# Substitutions in a minibinder against a Parcubacteria N-terminal domain-containing protein

The surface covered by this binder spans a short helix, neighboring strands and several loops, with aromatic and aliphatic side chains lying among lysines and arginines. It belongs to an N-terminal domain-containing protein from the Parcubacteria group, and the sequence shown may be a single domain.

Target sequence: MKSLKEIMSGPSISGYTGSATTRDMVATEIERRWGKAEVKKYDPEQNTCLTFAKWLSLNFVVKKGEKAIKSVTFVEQKDAKGNVIKKIPRPVFLFYVKQIEPRKEKV

Starting minibinder, 94 residues: SKEMEKYLGILLGYIKSYMKDPKRFFKEEFPEFLEVLRKFAESVEDPKIKDILLGLLYYKKYNPGDEEFDIVLIDSLFFYLVENGFTKFDYLYQ

Here is the predicted structure of the unmutated complex.
């Protein structure tokens, strides 16, 4: 089982980190909630802000009462040959590393 | 398996219904959506995937009456299904 530090610094496991818009929205909300010192630690290339299901897959859960960071990601619509036709904005709901805790029990 | 594909199809239909009319979906369809999700999760053979799907349902019970979490659950589920090859992202735009 990988530690949180190993997960954060490892290869990207999210499909949402490629947009400057996504990164700016997340950074703005991190600063609003936890201040300037915390947002300076935010590295969008690290796995520190993930969907709920992604945190679960890593054996972490979101603490009770925590509110998602609402952002947007751009998903590629592709043709039958795999060529990108367009990029479609879609809301994405993320949780920052300060909002999660180890999964205690599976029930 | 045929059971898994049956419930996947129904589940994706509910997700599409949510995107078309979220108010109607939460008023009329959300309880059945959760039941279909449970049946889908039970039909999945991969234990890691099954655990994640059941985990989503567990945390829904842990956050009763939380409309924001209900939206988070649906979006997180769809993204997870796409990432694991159960559907494609553009399914919602067909």

All structures and outcomes here come from computation, and none has been measured in the laboratory. Each candidate is made from, and compared with, the incumbent, the best design so far. Residues are the binder's unless marked as the target's.

## Candidate 1: S76W

What happens when tryptophan replaces a serine in helix 4?

Prediction: S76W scores far below the incumbent. The serine hydrogen bonds to the backbone of target A53, whereas the variant has no reliable bound position. A bulky indole probably cannot fit so close to the target helix.

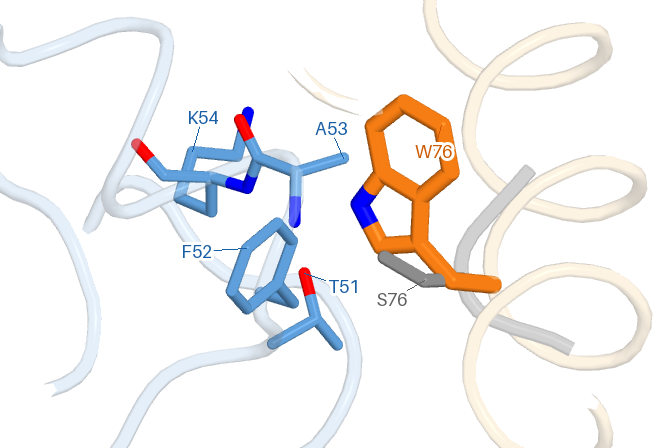
S76W beside target T51, F52, A53 and K54, with the old side chain gray, the new one orange and target residues blue. In every panel, a dashed line is a polar contact in that particular model; the discussion ignores those that don't recur across predictions.

## Candidate 2: Y58R and S76N

How does asparagine at 76 fare alongside arginine in helix 3?

Prediction: Y58R with S76N is a much poorer predicted binder. Y58 ordinarily rests against target V107 while S76 bonds to the target backbone, but the model cannot place this variant with confidence. Either substitution could be responsible.

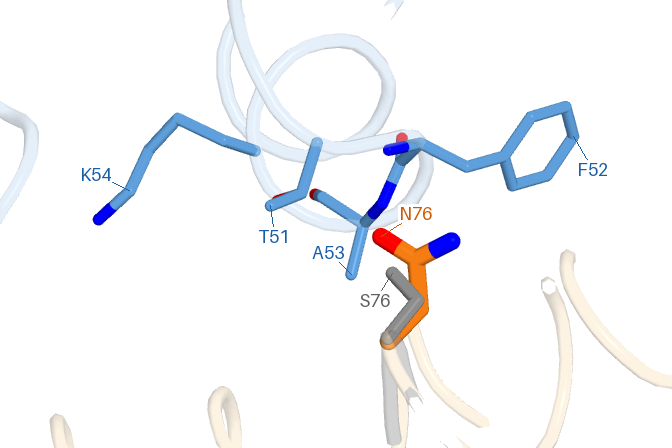
S76N near target T51, F52, A53 and K54.

## Candidate 3: I52R and L56A

What follows when two aliphatic residues in helix 3 become arginine and alanine?

Prediction: I52R with L56A is computed to be strongly unfavorable. I52 lies against target L56 and S57, and binder L56 against target F52, A53 and L56. No dependable pose remains, perhaps because added charge and reduced bulk together disrupt this largely nonpolar patch.

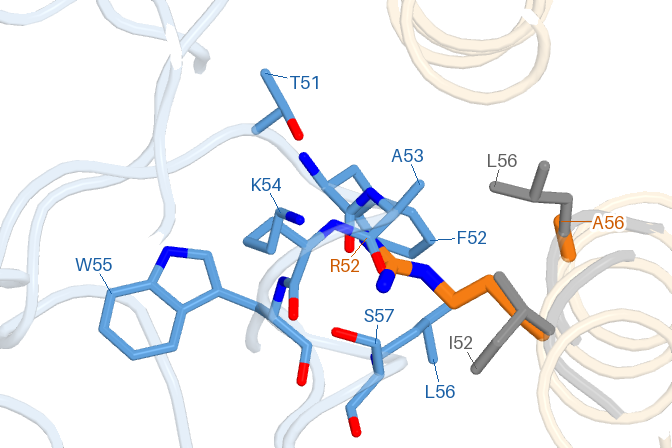
I52R and L56A opposite target F52, A53, L56 and S57.

## Candidate 4: D51E, L56M and Y93N

How do two conservative helix 3 substitutions combine with asparagine near the C terminus?

Prediction: D51E, L56M and Y93N leave predicted binding about unchanged. E51 keeps the salt bridge to target R103 but not K106, and M56 keeps target F52 and A53 but not L56. N93 leaves target I88 and only grazes S19. The pose shifts and F78 meets target V75, possibly offsetting these losses.

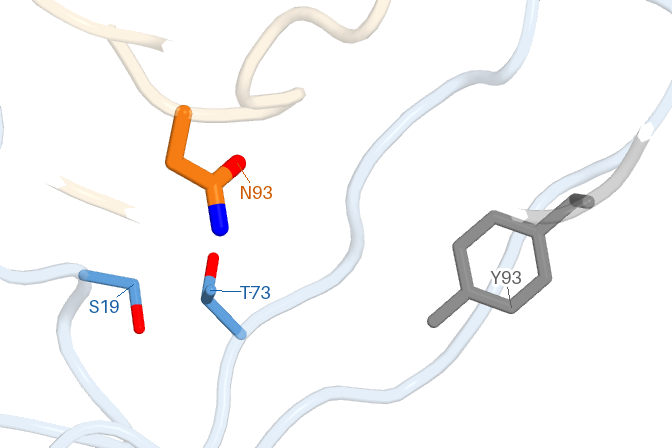
Y93N with target S19 and T73.

## Candidate 5: E68Q and F69Y

What comes of removing a charge and adding a hydroxyl in helix 4?

Prediction: E68Q with F69Y scores about level with the incumbent. Q68 exchanges a salt bridge to target K67 for packing against it and a hydrogen bond to the target A68 backbone. Y69 preserves the contact with target F52, and Y58 picks up target E105.

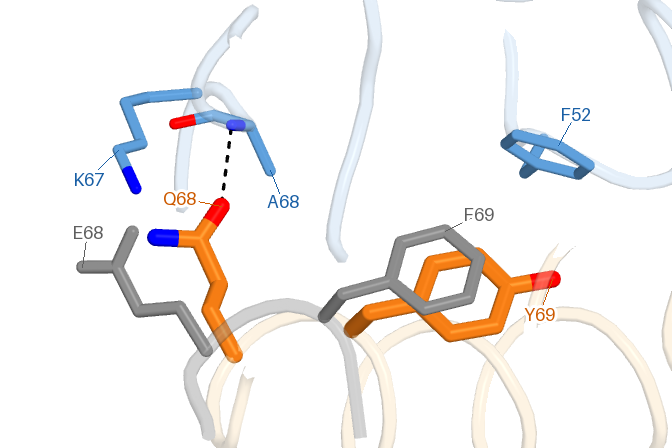
E68Q and F69Y beside target F52, K67 and A68.

## Candidate 6: M19W, S76Y and E83G

What is the effect of tryptophan in helix 1, with tyrosine and glycine in helix 4?

Prediction: With M19W, S76Y and E83G, the design is far less likely to bind, by the model. The original residues touch target R90, bond to target A53 and pair with target K54, respectively; the variant's placement is uncertain. Crowding at 76 would fit candidate 1, though it is not isolated here.

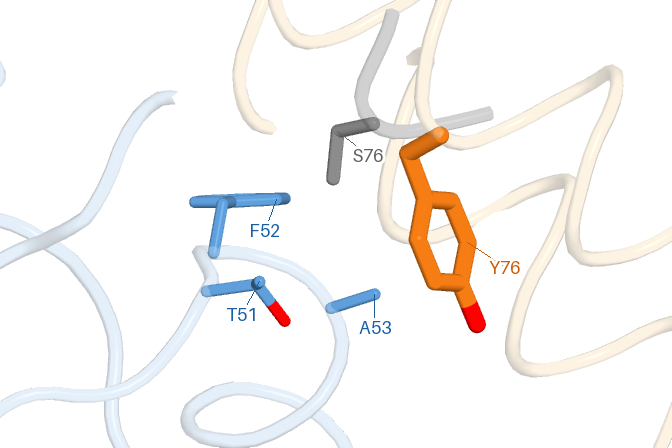
S76Y next to target T51, F52 and A53.

## Candidate 7: F89D and D90E

How does a more acidic C-terminal loop compare?

Prediction: F89D with D90E is computed to be favorable and becomes the incumbent. D89 retains the contact with target V75, while position 90 moves from skimming target Q77 and K78 to skimming V75 and E76. Against target R90, F79 takes over from M19. Extra negative charge may suit that arginine's surroundings, but neither substitution can be credited alone.

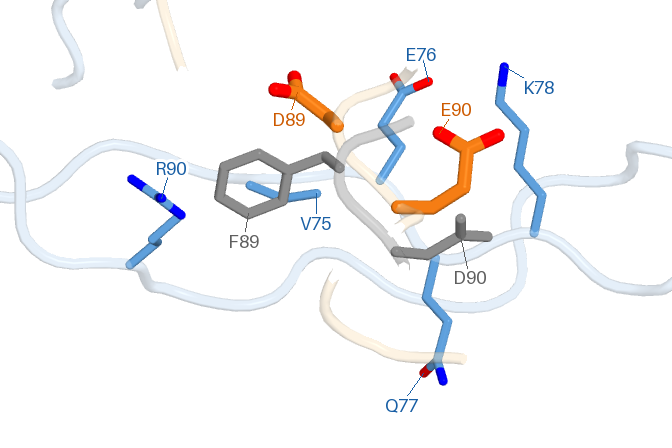
F89D and D90E near target V75, E76, Q77, K78 and R90.

## Candidate 8: I52V

Does trimming one carbon from a helix 3 side chain matter?

Prediction: I52V improves predicted binding and is carried forward. Valine keeps target L56 and S57 and adds A53, suggesting that the smaller branch seats more snugly. Elsewhere, F79 gains target Y16, and S76 loses a hydrogen bond to the target F52 backbone.

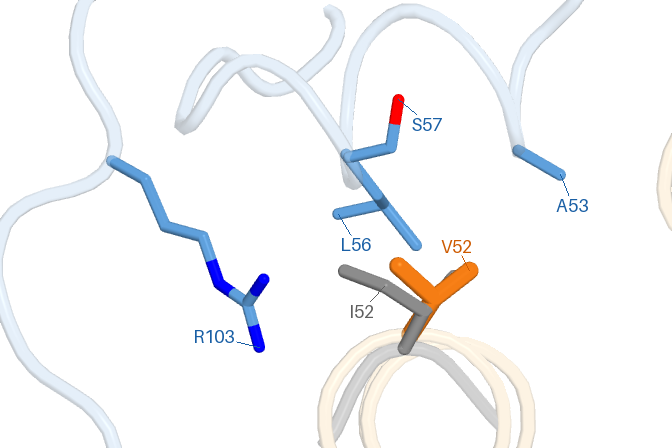
I52V with target A53, L56, S57 and R103.

## Candidate 9: D51S, I71T and F79D

What do small polar residues do across helices 3 and 4?

Prediction: D51S, I71T and F79D are computed to be roughly neutral. S51 hydrogen bonds to target R103, replacing salt bridges to R103 and K106, and T71 still touches target F93. D79 gives up broad aromatic packing but keeps target Y16, hydrogen bonds to it and pairs with target R90. Gains and losses may cancel.

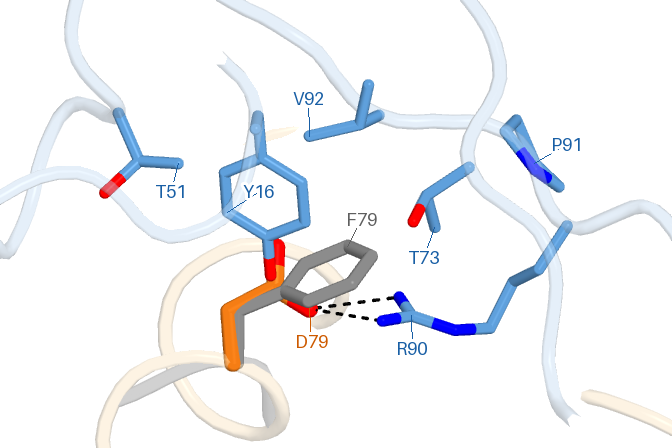
F79D among target Y16, T73, R90 and V92.

## Candidate 10: F79D

How does this helix 4 aspartate behave alone?

Prediction: F79D scores about the same as the incumbent. A salt bridge to target R90 replaces the ring's contacts with target Y16, T73, R90 and V92, and S76 regains its bond to target A53. Charge pairing appears able to stand in for packing here.

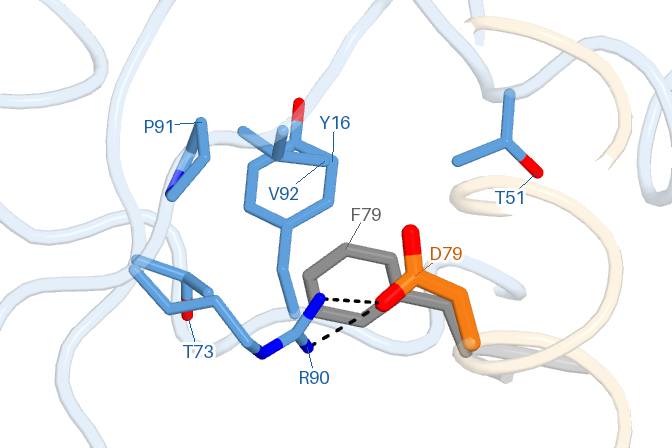
F79D facing target Y16, T73, R90 and V92.

## Candidate 11: Y62K, D75H and E90D

What results from lysine in helix 3, histidine in helix 4 and a return to aspartate at 90?

Prediction: Y62K, D75H and E90D give a better predicted binder, the new incumbent. H75 adds target P91 to the existing contact with target F93. Position 62 has no persistent partner before or after, and 90 stays peripheral. S76 recovers its bond to target A53, while D51, V72 and F78 lose packing against target K106, F52 and R90, respectively. A ring plausibly suits proline and phenylalanine, but histidine's share is not isolated.

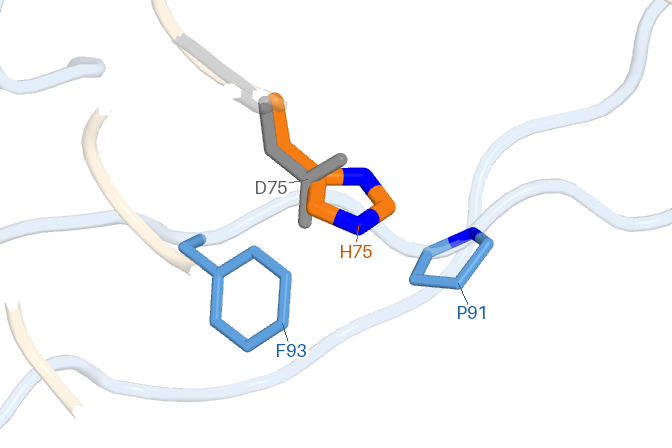
D75H beside target P91 and F93.

## Candidate 12: L56Y and S76L

How do larger side chains fare where helices 3 and 4 face the target helix?

Prediction: L56Y with S76L sharply reduces predicted binding. Both original residues contact target A53, one by packing and one by a hydrogen bond, and the variant finds no convincing pose. Added bulk at either site could hold the helices apart.

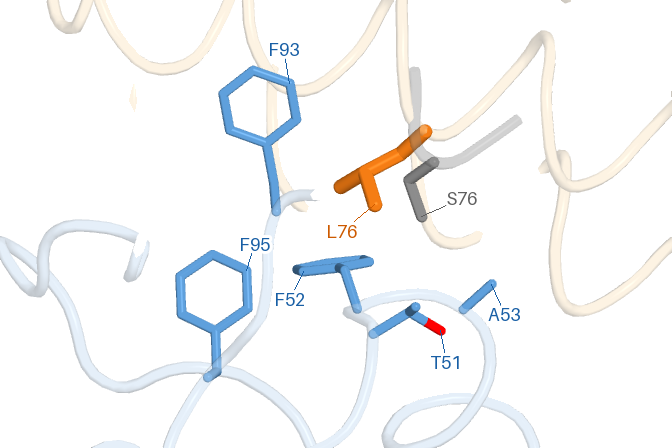
S76L with target T51, F52, A53, F93 and F95.

## Candidate 13: D51Q, H75L and E83N

What if two helical acids become amides and the histidine becomes leucine?

Prediction: The combination of D51Q, H75L and E83N scores far below the incumbent. D51 pairs with target R103 and K106, E83 pairs with target K54, and H75 covers target P91 and F93. The variant cannot be reliably positioned. Losing both charges may matter, as may losing the ring.

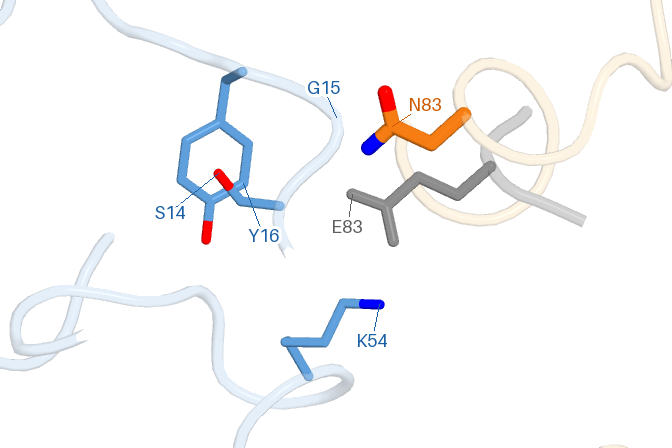
E83N near target S14, G15, Y16 and K54.

## Candidate 14: L56V

What does a shorter branched residue do midway along helix 3?

Prediction: L56V leaves predicted binding essentially unchanged. Leucine reaches target F52, A53 and L56, whereas valine only brushes the last of these. New contacts may compensate: Y59 hydrogen bonds to target E105, and L73 meets target F52.

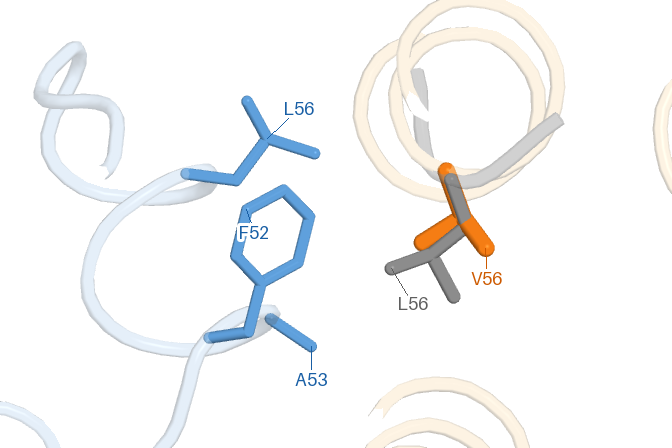
L56V opposite target F52, A53 and L56.

## Candidate 15: Y59E, F79D and T87V

How does swapping two helical aromatics for acids, with valine in the loop, compare?

Prediction: With Y59E, F79D and T87V, the design is about as likely to bind, by the model. E59 keeps target F52 and V61 but loses target L56. D79 trades ring packing for a salt bridge to target R90, which F78 now touches. Position 87 makes no lasting contact either way.

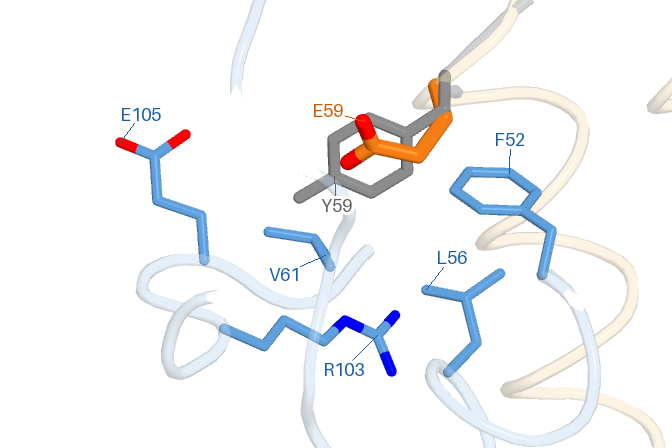
Y59E with target F52, L56, V61, R103 and E105.

## Candidate 16: K48H and D90W

What do rings in helix 3 and the C-terminal loop contribute?

Prediction: K48H with D90W scores on a par with the incumbent. Previously unengaged, position 48 now touches target S57 and bonds to its backbone. W90 leans on target Q77, where aspartate only skimmed target V75 and E76. The contacts do not explain why these additions bring no gain.

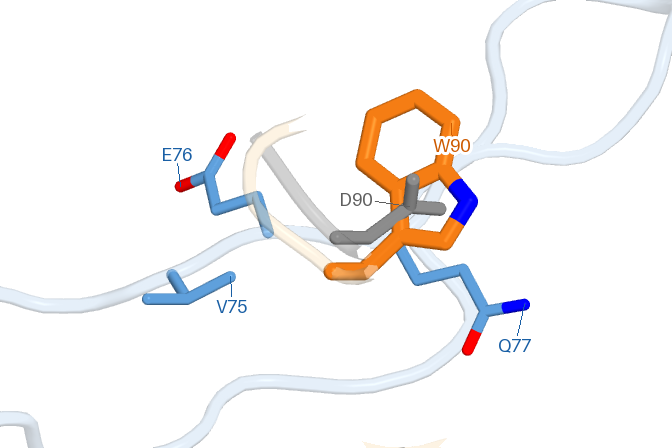
D90W alongside target V75, E76 and Q77.

## Candidate 17: D51E

Does lengthening this helix 3 acid change anything by itself?

Prediction: D51E is computed to be about neutral. Aspartate bridges target R103 and K106, while glutamate pairs with and lies against K106 only. These flexible basic side chains seem to accommodate either length.

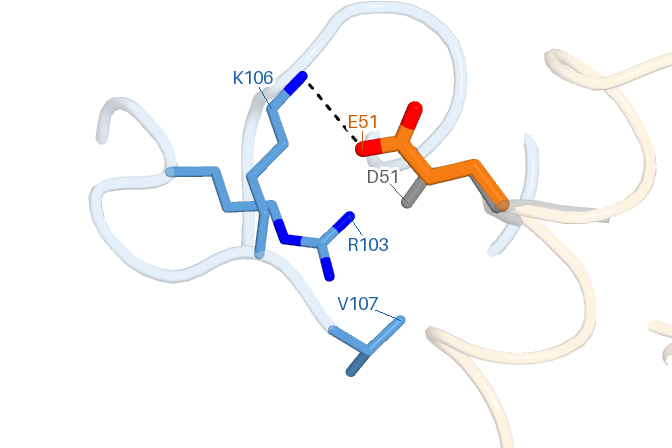
D51E near target R103, K106 and V107.

## Candidate 18: F79L and Y93T

What follows from removing rings in helix 4 and the C-terminal loop?

Prediction: F79L with Y93T is a comparable predicted binder. F79 packs against target G15, Y16 and R90, but leucine only grazes target T51, R90 and V92. T93 keeps target I88 while losing target V75 and a backbone hydrogen bond with Q77. Why the losses cost so little is unclear from the contacts.

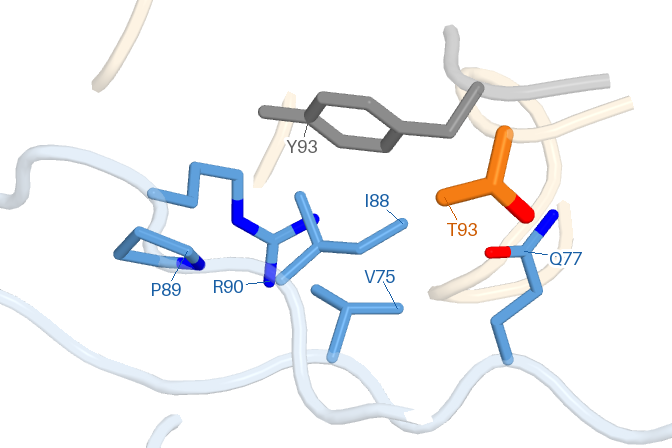
Y93T beside target V75, Q77 and I88.

## Candidate 19: K48T, G55N and S76Q

How do threonine and asparagine in helix 3 combine with glutamine in helix 4?

Prediction: K48T, G55N and S76Q greatly reduce predicted binding. Position 48 stays unengaged, and N55 packs against target L56 and V107, which glycine hardly reached. Q76 contacts target T51 and F52, bonding to the backbone of F52 instead of A53. Binder L56 loses target A53 and L56, and Y59 also loses target L56. The larger side chains may wedge helix 3 away.

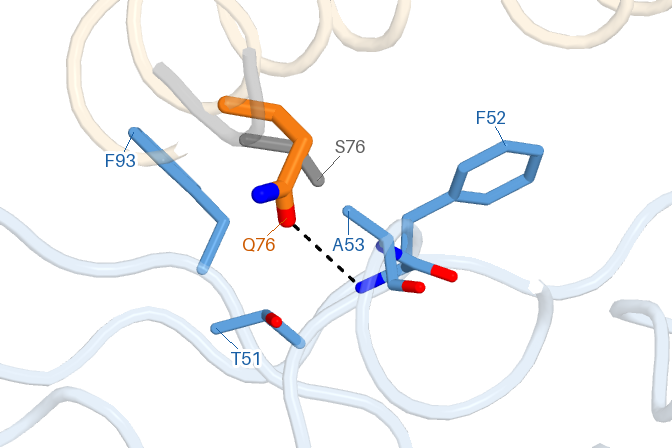
S76Q among target T51, F52, A53 and F93.

## The design with I52V, Y62K, D75H and F89D

Candidate 11 is the best overall, with position 90 back at its starting aspartate. It scores far above the start, and its interface is predicted with confidence.

Final sequence: SKEMEKYLGILLGYIKSYMKDPKRFFKEEFPEFLEVLRKFAESVEDPKIKDVLLGLLYYKKKNPGDEEFDIVLIHSLFFYLVENGFTKDDYLYQ

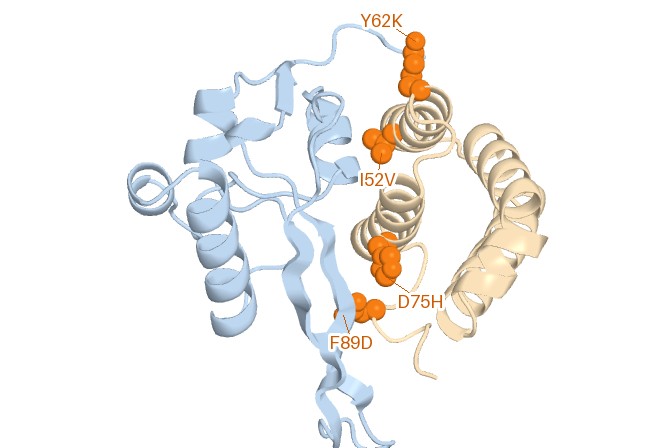
The whole final complex, with the target pale blue, the binder pale orange and side chains that differ from the start as orange spheres.

## What this target wants from a binder

The predictions favor close, largely nonpolar packing on the target helix around F52, A53 and L56, supplied by binder V52, L56, Y59, F69 and Y80. Valine is preferred to isoleucine at binder position 52. I71, V72 and H75 cover target F93, although the support for histidine comes from a combined substitution.

Around this core, the favored design sets acids against the target's basic residues: D51 with target R103 and K106, E68 with target K67, E83 with target K54, and D89 with target R90. Not every pair appears essential, since neutral polar residues at 51 or 68 are tolerated in some combinations. Position 79 accepts a ring or an acid, 56 accepts valine, and 90 and 93 are permissive.

Above all, the predictions favor a small serine at 76, close to the target backbone. Every candidate with a larger residue there is a much poorer predicted binder, though only tryptophan is tested alone. They also argue against combining arginine at 52 with alanine at 56, and against neutralizing both 51 and 83 while replacing H75 with leucine.